# Mutating an antibody Fv against a DUF2188 domain-containing protein

The target is a DUF2188 domain-containing protein from unclassified Planctomycetota: MAERATYHVVTGEGAGWNVTQENSGQVVGSHRTKTEAILQGRDLARTHEYCLLVVHDRQGGLEKQYTYGRHPRPSPASNSGE

The starting Fv, with heavy (HC) and light (LC) chains each numbered sequentially, is: VH: EVQLQQSGPELVQPGASVKISCKTSGYDFKYLAIHWVKQSHGKSLEWIGGIEAENGKTSYKQSFKDKATLTVDKSSSTAYMELNSLTSEDSAVYYCATNNLKYWGQGTLVTVSA VL: DILLTQSPAILSVSPGERVSFSCRASQSVDDDLHWFQQRINGSPRLLIEYIILSISGIPSRFSGSGSGTDFTLTINSVESEDIADYYCQQSYSSTYTFGSGTKLEIK

In silico complex, binder last:
């Protein structure tokens, strides 16, 4: 089953910002401002059942985490093999 | 729900040290940066420093580099701030906060009295 | 360190009036500028992040604007519950700083 998806807002070319997908490293969007990158990242994250959006500062440090959806977990009638 | 729970108030003598805890819940700790903020009575907020939970990387405001030490315990999802060589100027409420200061602890009052 | 200057120190307005809080940075902070409310005896409460992005649950009468070095928090129609101190904060530098604050009073 699908695991948690994660997107990052990181520095891009020049003064710009990229939205990247964690597993692939793929740049899924490039933006002039961090705010525009965050807005795209939120739109992308909402398409997943469970997704994080992680925002970095210009020095590469961790700044902000947004959580979308909920981690799937077994119902009382399920077993651990889901 | 995201929560930060701080340790209780401290009454200490000048020259002593104090260690304040900040237990986090409801986060993916790997991606947290925990920040500490001082507020003296009736004064503005003053950022002390921050620590990245996964790797322990710290940054400090210059005036706090010799005053404060920030650590984390990943196994308990708890951040700590130790303040050393306390003086009356260190009497304040100290907050922990995370997620670019969206989620705040309740504050820890430190009172330094002779 | 990046200095954030808030003016005036005190704003005194009547209920229903529009009020604006000013924050000026000593250098550009791009869009890493955030606004906080702190009521008496309360922890700081994040209102607006990244200049314009409202936090969930914040009343729509709060809005942010500005760019670079000059930023504004606006309350479109002040209510009595808005009595508080207001701070700007930057996260552009690895050393975060807060503004000196503006106290909002209701006449």
């Amino acid at each position: 089953m699908a695991e948690r998806a994660t997107y990052h807002v990181v520095t891009g070319e020049g003064a710009g910002w990229n939205v990247t997908q964690e597993n692939s490293g793929q740049v899924v969007g490039s933006h002039r401002t961090k705010t525009e990158a965050i807005l795209q990242g939120r739109d992308l994250a909402r398409t997943h059942e469970y997704c994080l959006l992680v925002v970095h500062d210009r020095q590469g440090g961790l700044e902000k985490q947004y959580t979308y959806g909920r981690h799937p977990r077994p119902s009382p009638a399920s077993n651990s093999g889901e | 729900e995201v929560q930060l729970q701080q340790s209780g108030p401290e009454l200490v003598q000048p020259g002593a040290s104090v260690k304040i805890s900040c237990k986090t819940s409801g986060y993916d700790f790997k991606y947290l940066a925990i920040h500490w903020v001082k507020q003296s009575h009736g004064k503005s907020l003053e950022w002390i420093g921050g620590i990245e939970a996964e790797n322990g990387k710290t940054s400090y405001k210059q005036s706090f580099k010799d005053k404060a030490t920030l650590t984390v315990d990943k196994s308990s999802s708890t951040a700590y701030m130790e303040l050393n060589s306390l003086t009356s100027e260190d009497s304040a409420v100290y907050y922990c906060a995370t997620n670019n200061l969206k989620y705040w602890g309740q504050g820890t009052l430190v009172t330094v009295s002779a | 360190d990046i200095l954030l200057t808030q003016s005036p120190a005190i704003l005194s307005v009547s209920p229903g009036e529009r009020v604006s809080f000013s924050c000026r940075a000593s250098q550009s902070v791009d869009d890493d500028l955030h606004w906080f409310q702190q009521r008496i005896n309360g922890s700081p409460r994040l209102l607006i992040e990244y200049i314009i992005l409202s936090i969930s649950g914040i009343p729509s009468r709060f809005s942010g604007s500005g760019s670079g070095t000059d930023f504004t928090l606006t309350i479109n129609s002040v209510e009595s519950e808005d009595i508080a101190d207001y701070y700007c904060q930057q996260s552009y530098s690895s050393t975060y700083t807060f503004g000196s604050g503006t106290k909002l009073e209701i006449k």

Every structure and binding outcome here is a computational prediction, not a measurement.

Candidate 1. HC K102E reverses a charge in CDR-H3, where the lysine only grazes target K64. Introduce it and what you get is a predicted improvement in binding. The glutamate forms a salt bridge with K64, and trading like charges for opposite ones probably explains the gain. HC Y27 and Y31 also gain packing against target Q65 and H8, respectively. This becomes the current lead.

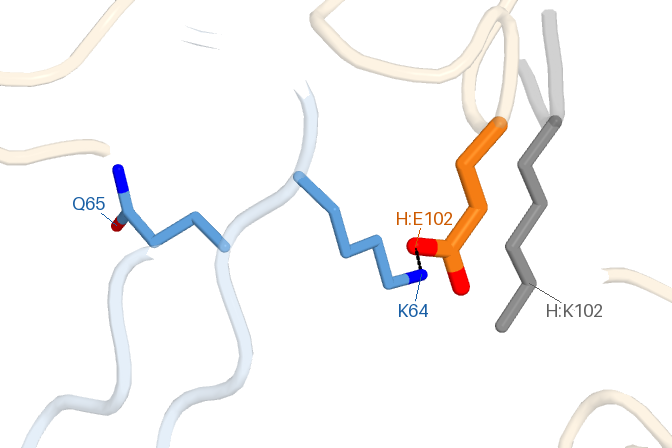
HC K102E near target K64 and Q65, with the old side chain gray, the new one orange and target residues blue. Only one of the repeated predictions is pictured each time, with dashes for its possible hydrogen bonds; only those that persist from model to model count as bonds in the text.

Candidate 2. HC L32D replaces a CDR-H1 leucine that lightly touches target L62 and Q65. With this mutation, the complex is predicted to form far less readily. The aspartate finds no steady partner, and HC Y31 loses its contacts with target H8 and E22. A charge beside the greasy L62 may be costly, or may unsettle the loop.

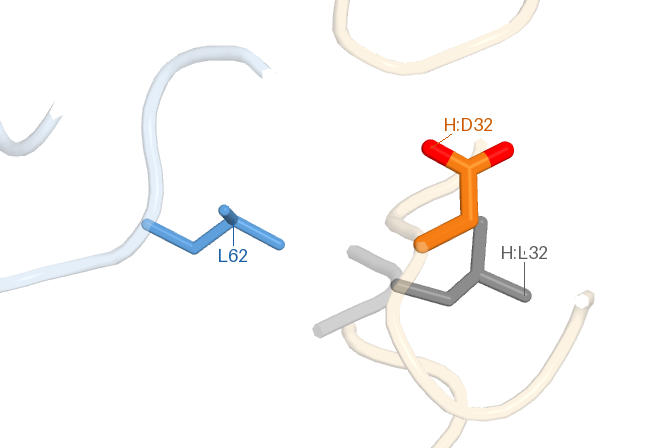
HC L32D beside target L62.

Candidate 3. HC L32I alters the same leucine, while LC Y50L replaces a CDR-L2 tyrosine lying against target K34, I38 and E63. The computed verdict on the pair is reduced binding. The isoleucine keeps the old faint contacts, but LC L50 packs only against I38. Losing the broad aromatic ring is a plausible cause, though neither mutation is tested alone.

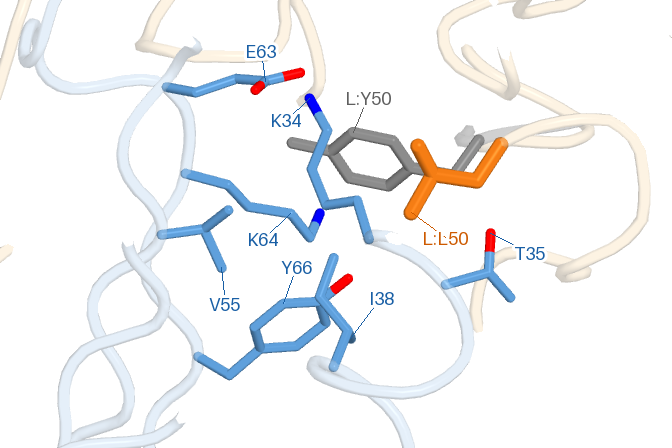
LC Y50L among target residues including K34, I38 and E63.

Candidate 4. This combines HC A33S, HC E52Q and LC I55A. HC E52 rests against target L62 and hydrogen-bonds to its backbone, while HC A33 brushes L62 and LC I55 brushes target K64. Next to the current lead, the variant is predicted to bind about equally well. HC Q52 loses the hydrogen bond and LC A55 loses contact, so these interactions seem dispensable, unless opposing effects cancel. The lead is unchanged.

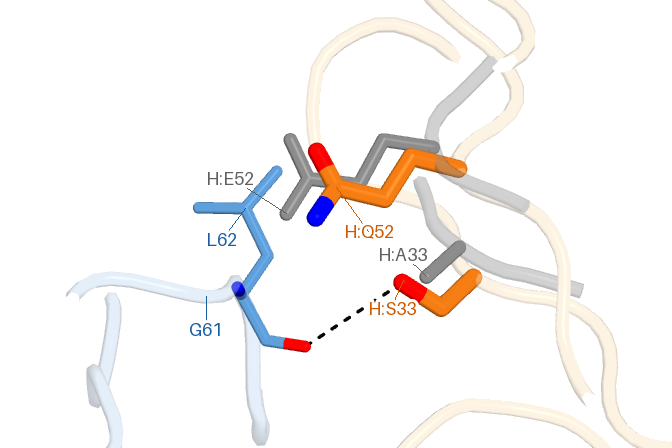
HC E52Q and A33S near target G61 and L62.

Candidate 5. HC Y31G removes a CDR-H1 ring that lies against target H8, L52 and V54; the tyrosine also hydrogen-bonds to target E22 and, through its backbone, Q65. Make this mutation and expected binding declines. Glycine merely skims target L62 and Q65, and HC Y27 loses its packing on Q65. The ring probably both covers nonpolar surface and steadies the loop.

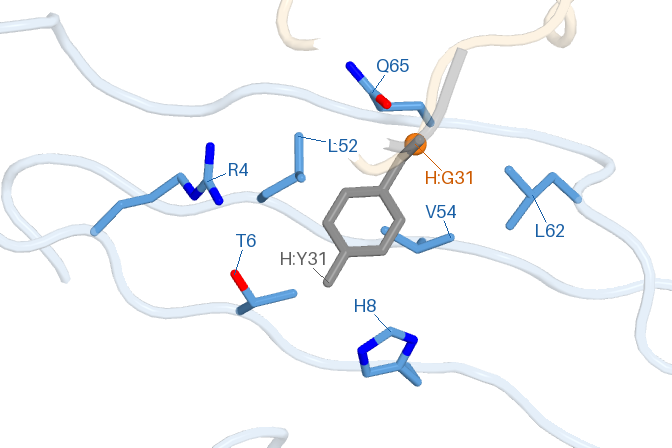
HC Y31G with target residues including H8, L52, V54 and Q65.

Candidate 6. HC E52F replaces the glutamate bonded to the backbone of target L62, and HC N99Q lengthens a CDR-H3 residue loosely touching target L62 through Q65. If the binder undergoes both, its complex is predicted to form much less readily. No reliable binding position emerges, so contacts cannot explain the result or apportion blame.

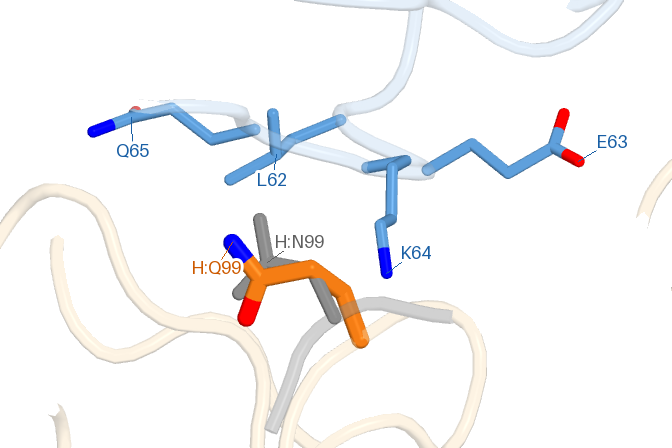
HC N99Q alongside target L62, E63, K64 and Q65.

Candidate 7. LC E49N changes a framework glutamate that packs against target K64, forms a salt bridge with it and hydrogen-bonds to target Y66. The predicted verdict is greatly reduced binding, with no dependable placement of the Fv. Asparagine is shorter and neutral, so it probably cannot reach or balance the lysine as glutamate does. Framework residues can matter as much as loops.

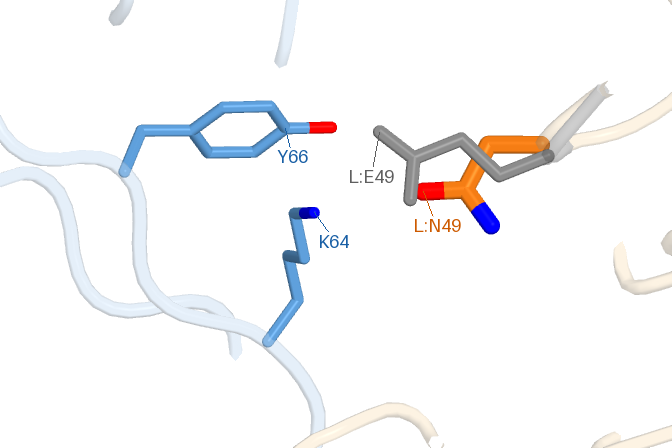
LC E49N, overlaid on the lead's pose, near target K64 and Y66.

Candidate 8. HC N100D, LC E49H and LC S94L come together. HC N100 pairs backbone to backbone with target E63 and packs against K64, LC E49 bridges to K64, and LC S94 grazes target Q59. Beside the current lead, this variant binds far worse in the model, and its docking is uncertain. Removing the LC E49 charge could suffice, though a new acid near E63 may also hurt.

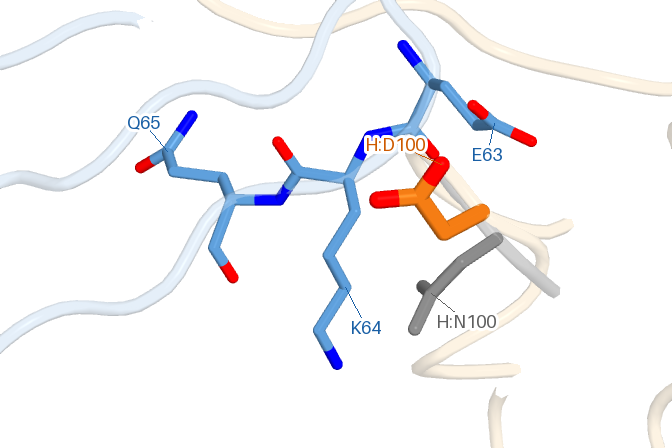
HC N100D, overlaid on the lead's pose, near target E63, K64 and Q65.

Candidate 9. LC D31L replaces a CDR-L1 aspartate that hydrogen-bonds to the backbone of target K34 and T35, and to the T35 side chain. Introduce it and you get a steep predicted decline in binding, without a trustworthy complex. These target residues begin a helix, where exposed backbone NH groups welcome a carboxylate. Leucine cannot accept hydrogen bonds through its side chain, which probably explains the loss.

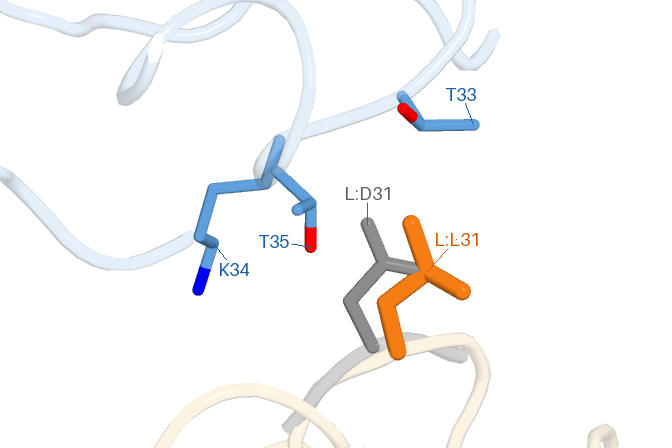
LC D31L, overlaid on the lead's pose, near target T33, K34 and T35.

Candidate 10. LC E49M again replaces the partner of target K64 and Y66, and LC Y96F removes a hydroxyl from a residue just touching target E63. After these mutations, the complex is expected to form far less readily, and the model settles on no convincing arrangement. Methionine offers length without charge. That fits a need for an acid at LC 49, although Y96F may contribute.

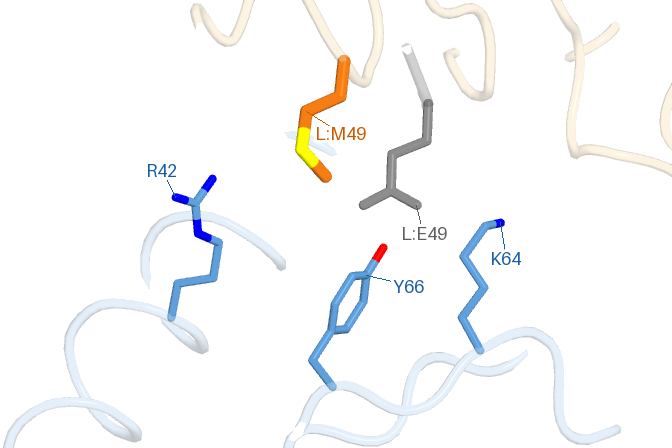
LC E49M with target R42, K64 and Y66.

Candidate 11. HC Y31Q puts a flexible polar side chain in place of the ring covering target H8, L52 and V54. The modelled verdict is sharply reduced binding. Glutamine only brushes target L62 and Q65, while HC Y27 and E52 lose their hold on Q65 and L62, respectively. As with glycine, the missing ring is the likely problem, and the wider disturbance may explain the larger drop.

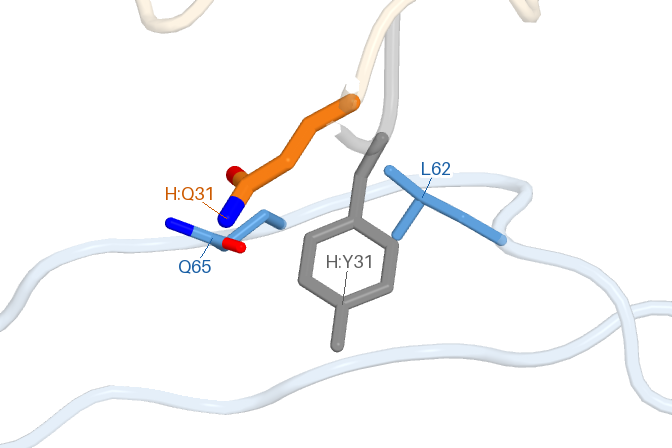
HC Y31Q near target L62 and Q65, with the old binder overlaid on the new pose.

Candidate 12. HC A33Y enlarges a residue grazing target L62, and HC N99L replaces the asparagine loosely touching target L62 through Q65. Next to the current lead, this variant is predicted to bind better. HC L99 packs against Q65 and makes a backbone hydrogen bond to K64, and HC N100 gains packing against target E63, while Y33 still barely reaches L62. A snugger CDR-H3 may outweigh the lost HC D28 salt bridge to target R4 and HC Y31 contacts with H8 and E22. Both mutations carry forward.

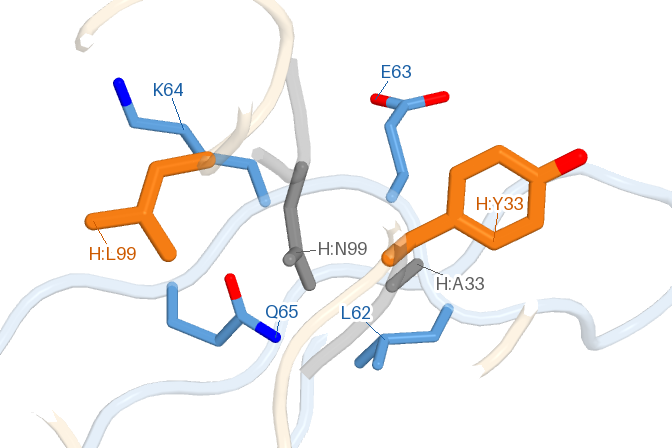
HC N99L and A33Y along target L62, E63, K64 and Q65.

Candidate 13. HC E54D changes a residue without steady target contact, HC L99N reverts the leucine lying along target K64 and Q65, and LC I52V trims a residue resting on target T35. Introduce all three and predicted binding falls heavily. The Fv has no reliable placement, leaving the cause unresolved. Individually modest changes need not be harmless together.

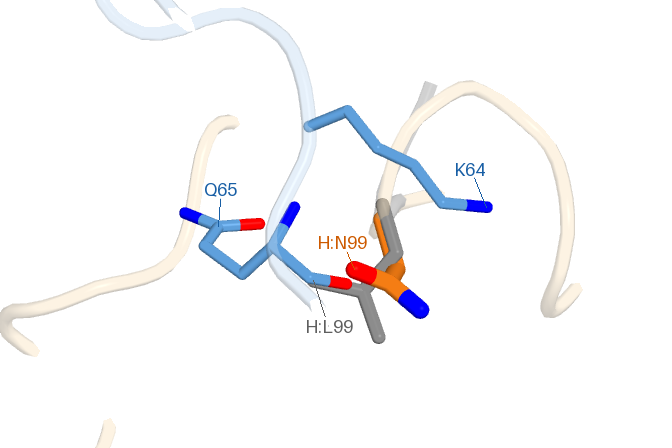
HC L99N, overlaid on the lead's pose, near target K64 and Q65.

Candidate 14. HC L99N again replaces the leucine against target K64 and Q65, now with HC I34V at a position lacking steady target contact. With this pair, the complex is predicted to form less readily. Asparagine returns to glancing contacts, and HC N100 loses its packing against target E63. This supports leucine at HC 99, although an indirect effect of V34 remains possible.

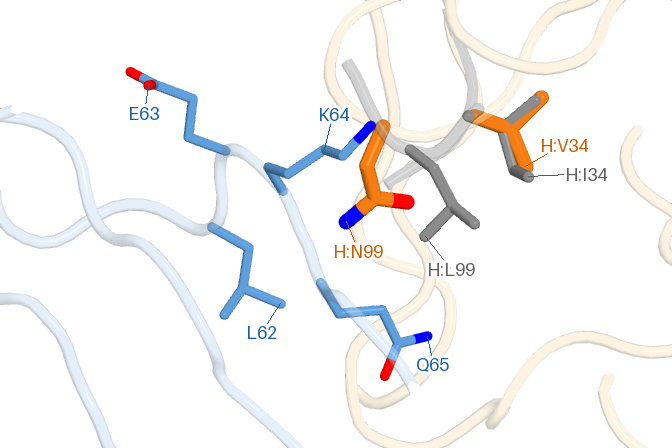
HC L99N and I34V with target L62, E63, K64 and Q65.

Candidate 15. HC L32Q and HC E52Y change residues that now only skim target L62, and LC T95R changes one with no steady target contact. The computed verdict is improved binding. HC Y52 packs against L62, while Q32 stays peripheral and R95 finds no steady partner. LC L53 and Y92 gain packing against target I38 and R58, respectively. A ring against leucine is a reasonable explanation, but no mutation is isolated. All three join the current lead.

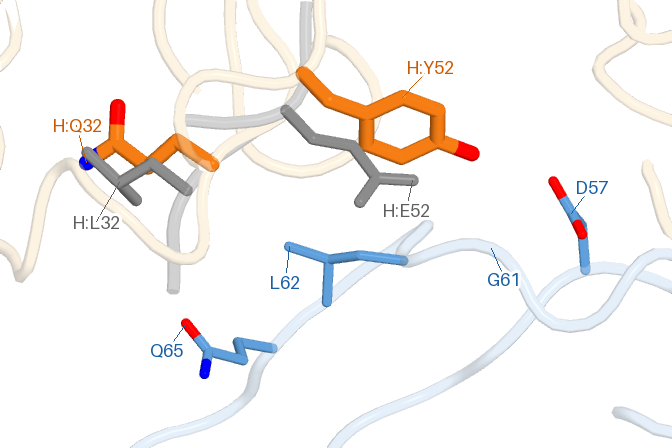
HC E52Y and L32Q near target D57, G61, L62 and Q65.

Candidate 16. LC D31Y replaces the aspartate bonded to target K34 and T35, LC L53M changes a leucine nestled against target T35, I38 and L39, and LC I55L alters a slight contact with target K64. Against the current lead, the variant is expected to bind far worse, and no credible complex emerges. Losing the helix-capping aspartate could be enough, as with D31L, but the other mutations may add to it.

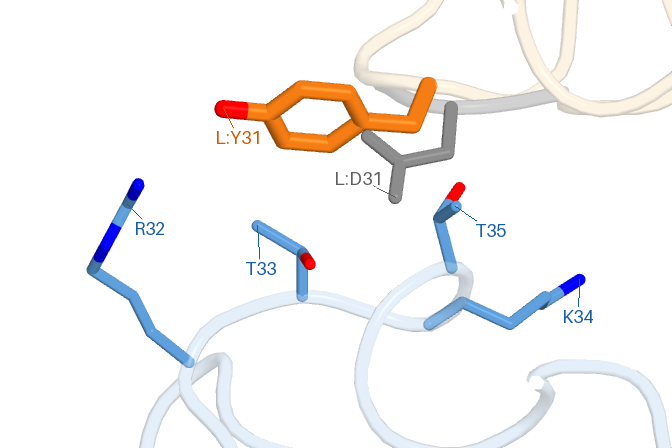
LC D31Y, overlaid on the lead's pose, near target R32, T33, K34 and T35.

Candidate 17. LC D31E lengthens that same aspartate at target K34 and T35 while keeping its charge, and LC S56N changes a residue without steady target contact. Introduce both and what you get is a predicted decline in binding. Glutamate packs against target T33 and K34 and keeps the bond to the K34 backbone, but loses those to T35. Length therefore seems to matter as well as charge, with S56N untested alone.

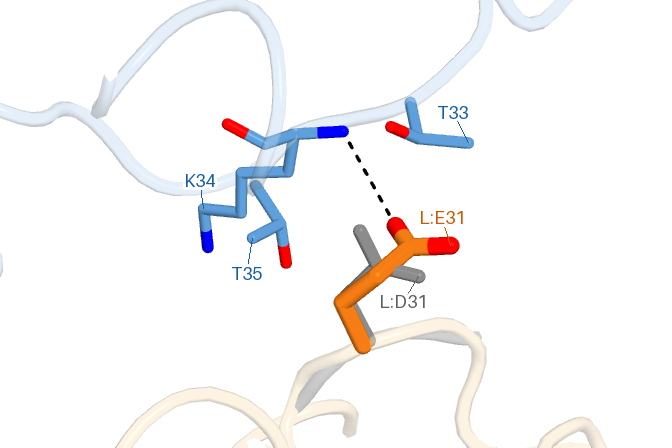
LC D31E with target T33, K34 and T35.

The best design is candidate 15, which carries HC L32Q, A33Y, E52Y, N99L and K102E, plus LC T95R. It has a confidently modelled interface and is predicted to bind far better than the starting Fv.

Its sequence is: VH: EVQLQQSGPELVQPGASVKISCKTSGYDFKYQYIHWVKQSHGKSLEWIGGIYAENGKTSYKQSFKDKATLTVDKSSSTAYMELNSLTSEDSAVYYCATLNLEYWGQGTLVTVSA VL: DILLTQSPAILSVSPGERVSFSCRASQSVDDDLHWFQQRINGSPRLLIEYIILSISGIPSRFSGSGSGTDFTLTINSVESEDIADYYCQQSYSSRYTFGSGTKLEIK

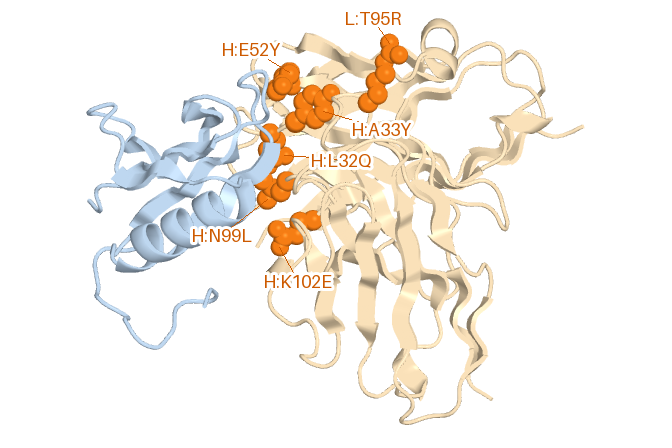
The final complex, with the target pale blue, the binder pale orange and side chains that differ from the start as orange spheres.

The predictions favor a binder that grips both the target's E63 to Y66 strand and the helix beginning at K34. Target K64 wants acidic partners, supplied by glutamates at LC 49 and HC 102. The start of the helix suits a short aspartate at LC 31, flanked by LC D30 and D32, which form salt bridges with target R58 and K34.

Around these polar anchors, the models favor close packing. LC Y50, I52 and L53 cover the helix face, HC L99 and N100 hydrogen-bond to the strand through their backbones, HC Y27 meets target Q65, and HC Y52 lies against target L62. The evidence for individual residues here comes from contacts and combined mutations, so it is less direct. Tyrosine is also preferred at HC 31, although it is not among the final design's main contacts.

The predictions argue against removing the acid at LC 49 or LC 31, returning a lysine to HC 102, placing aspartate at HC 32, or giving up the ring at HC 31. More tentatively, they discourage lengthening LC D31 or shrinking LC Y50.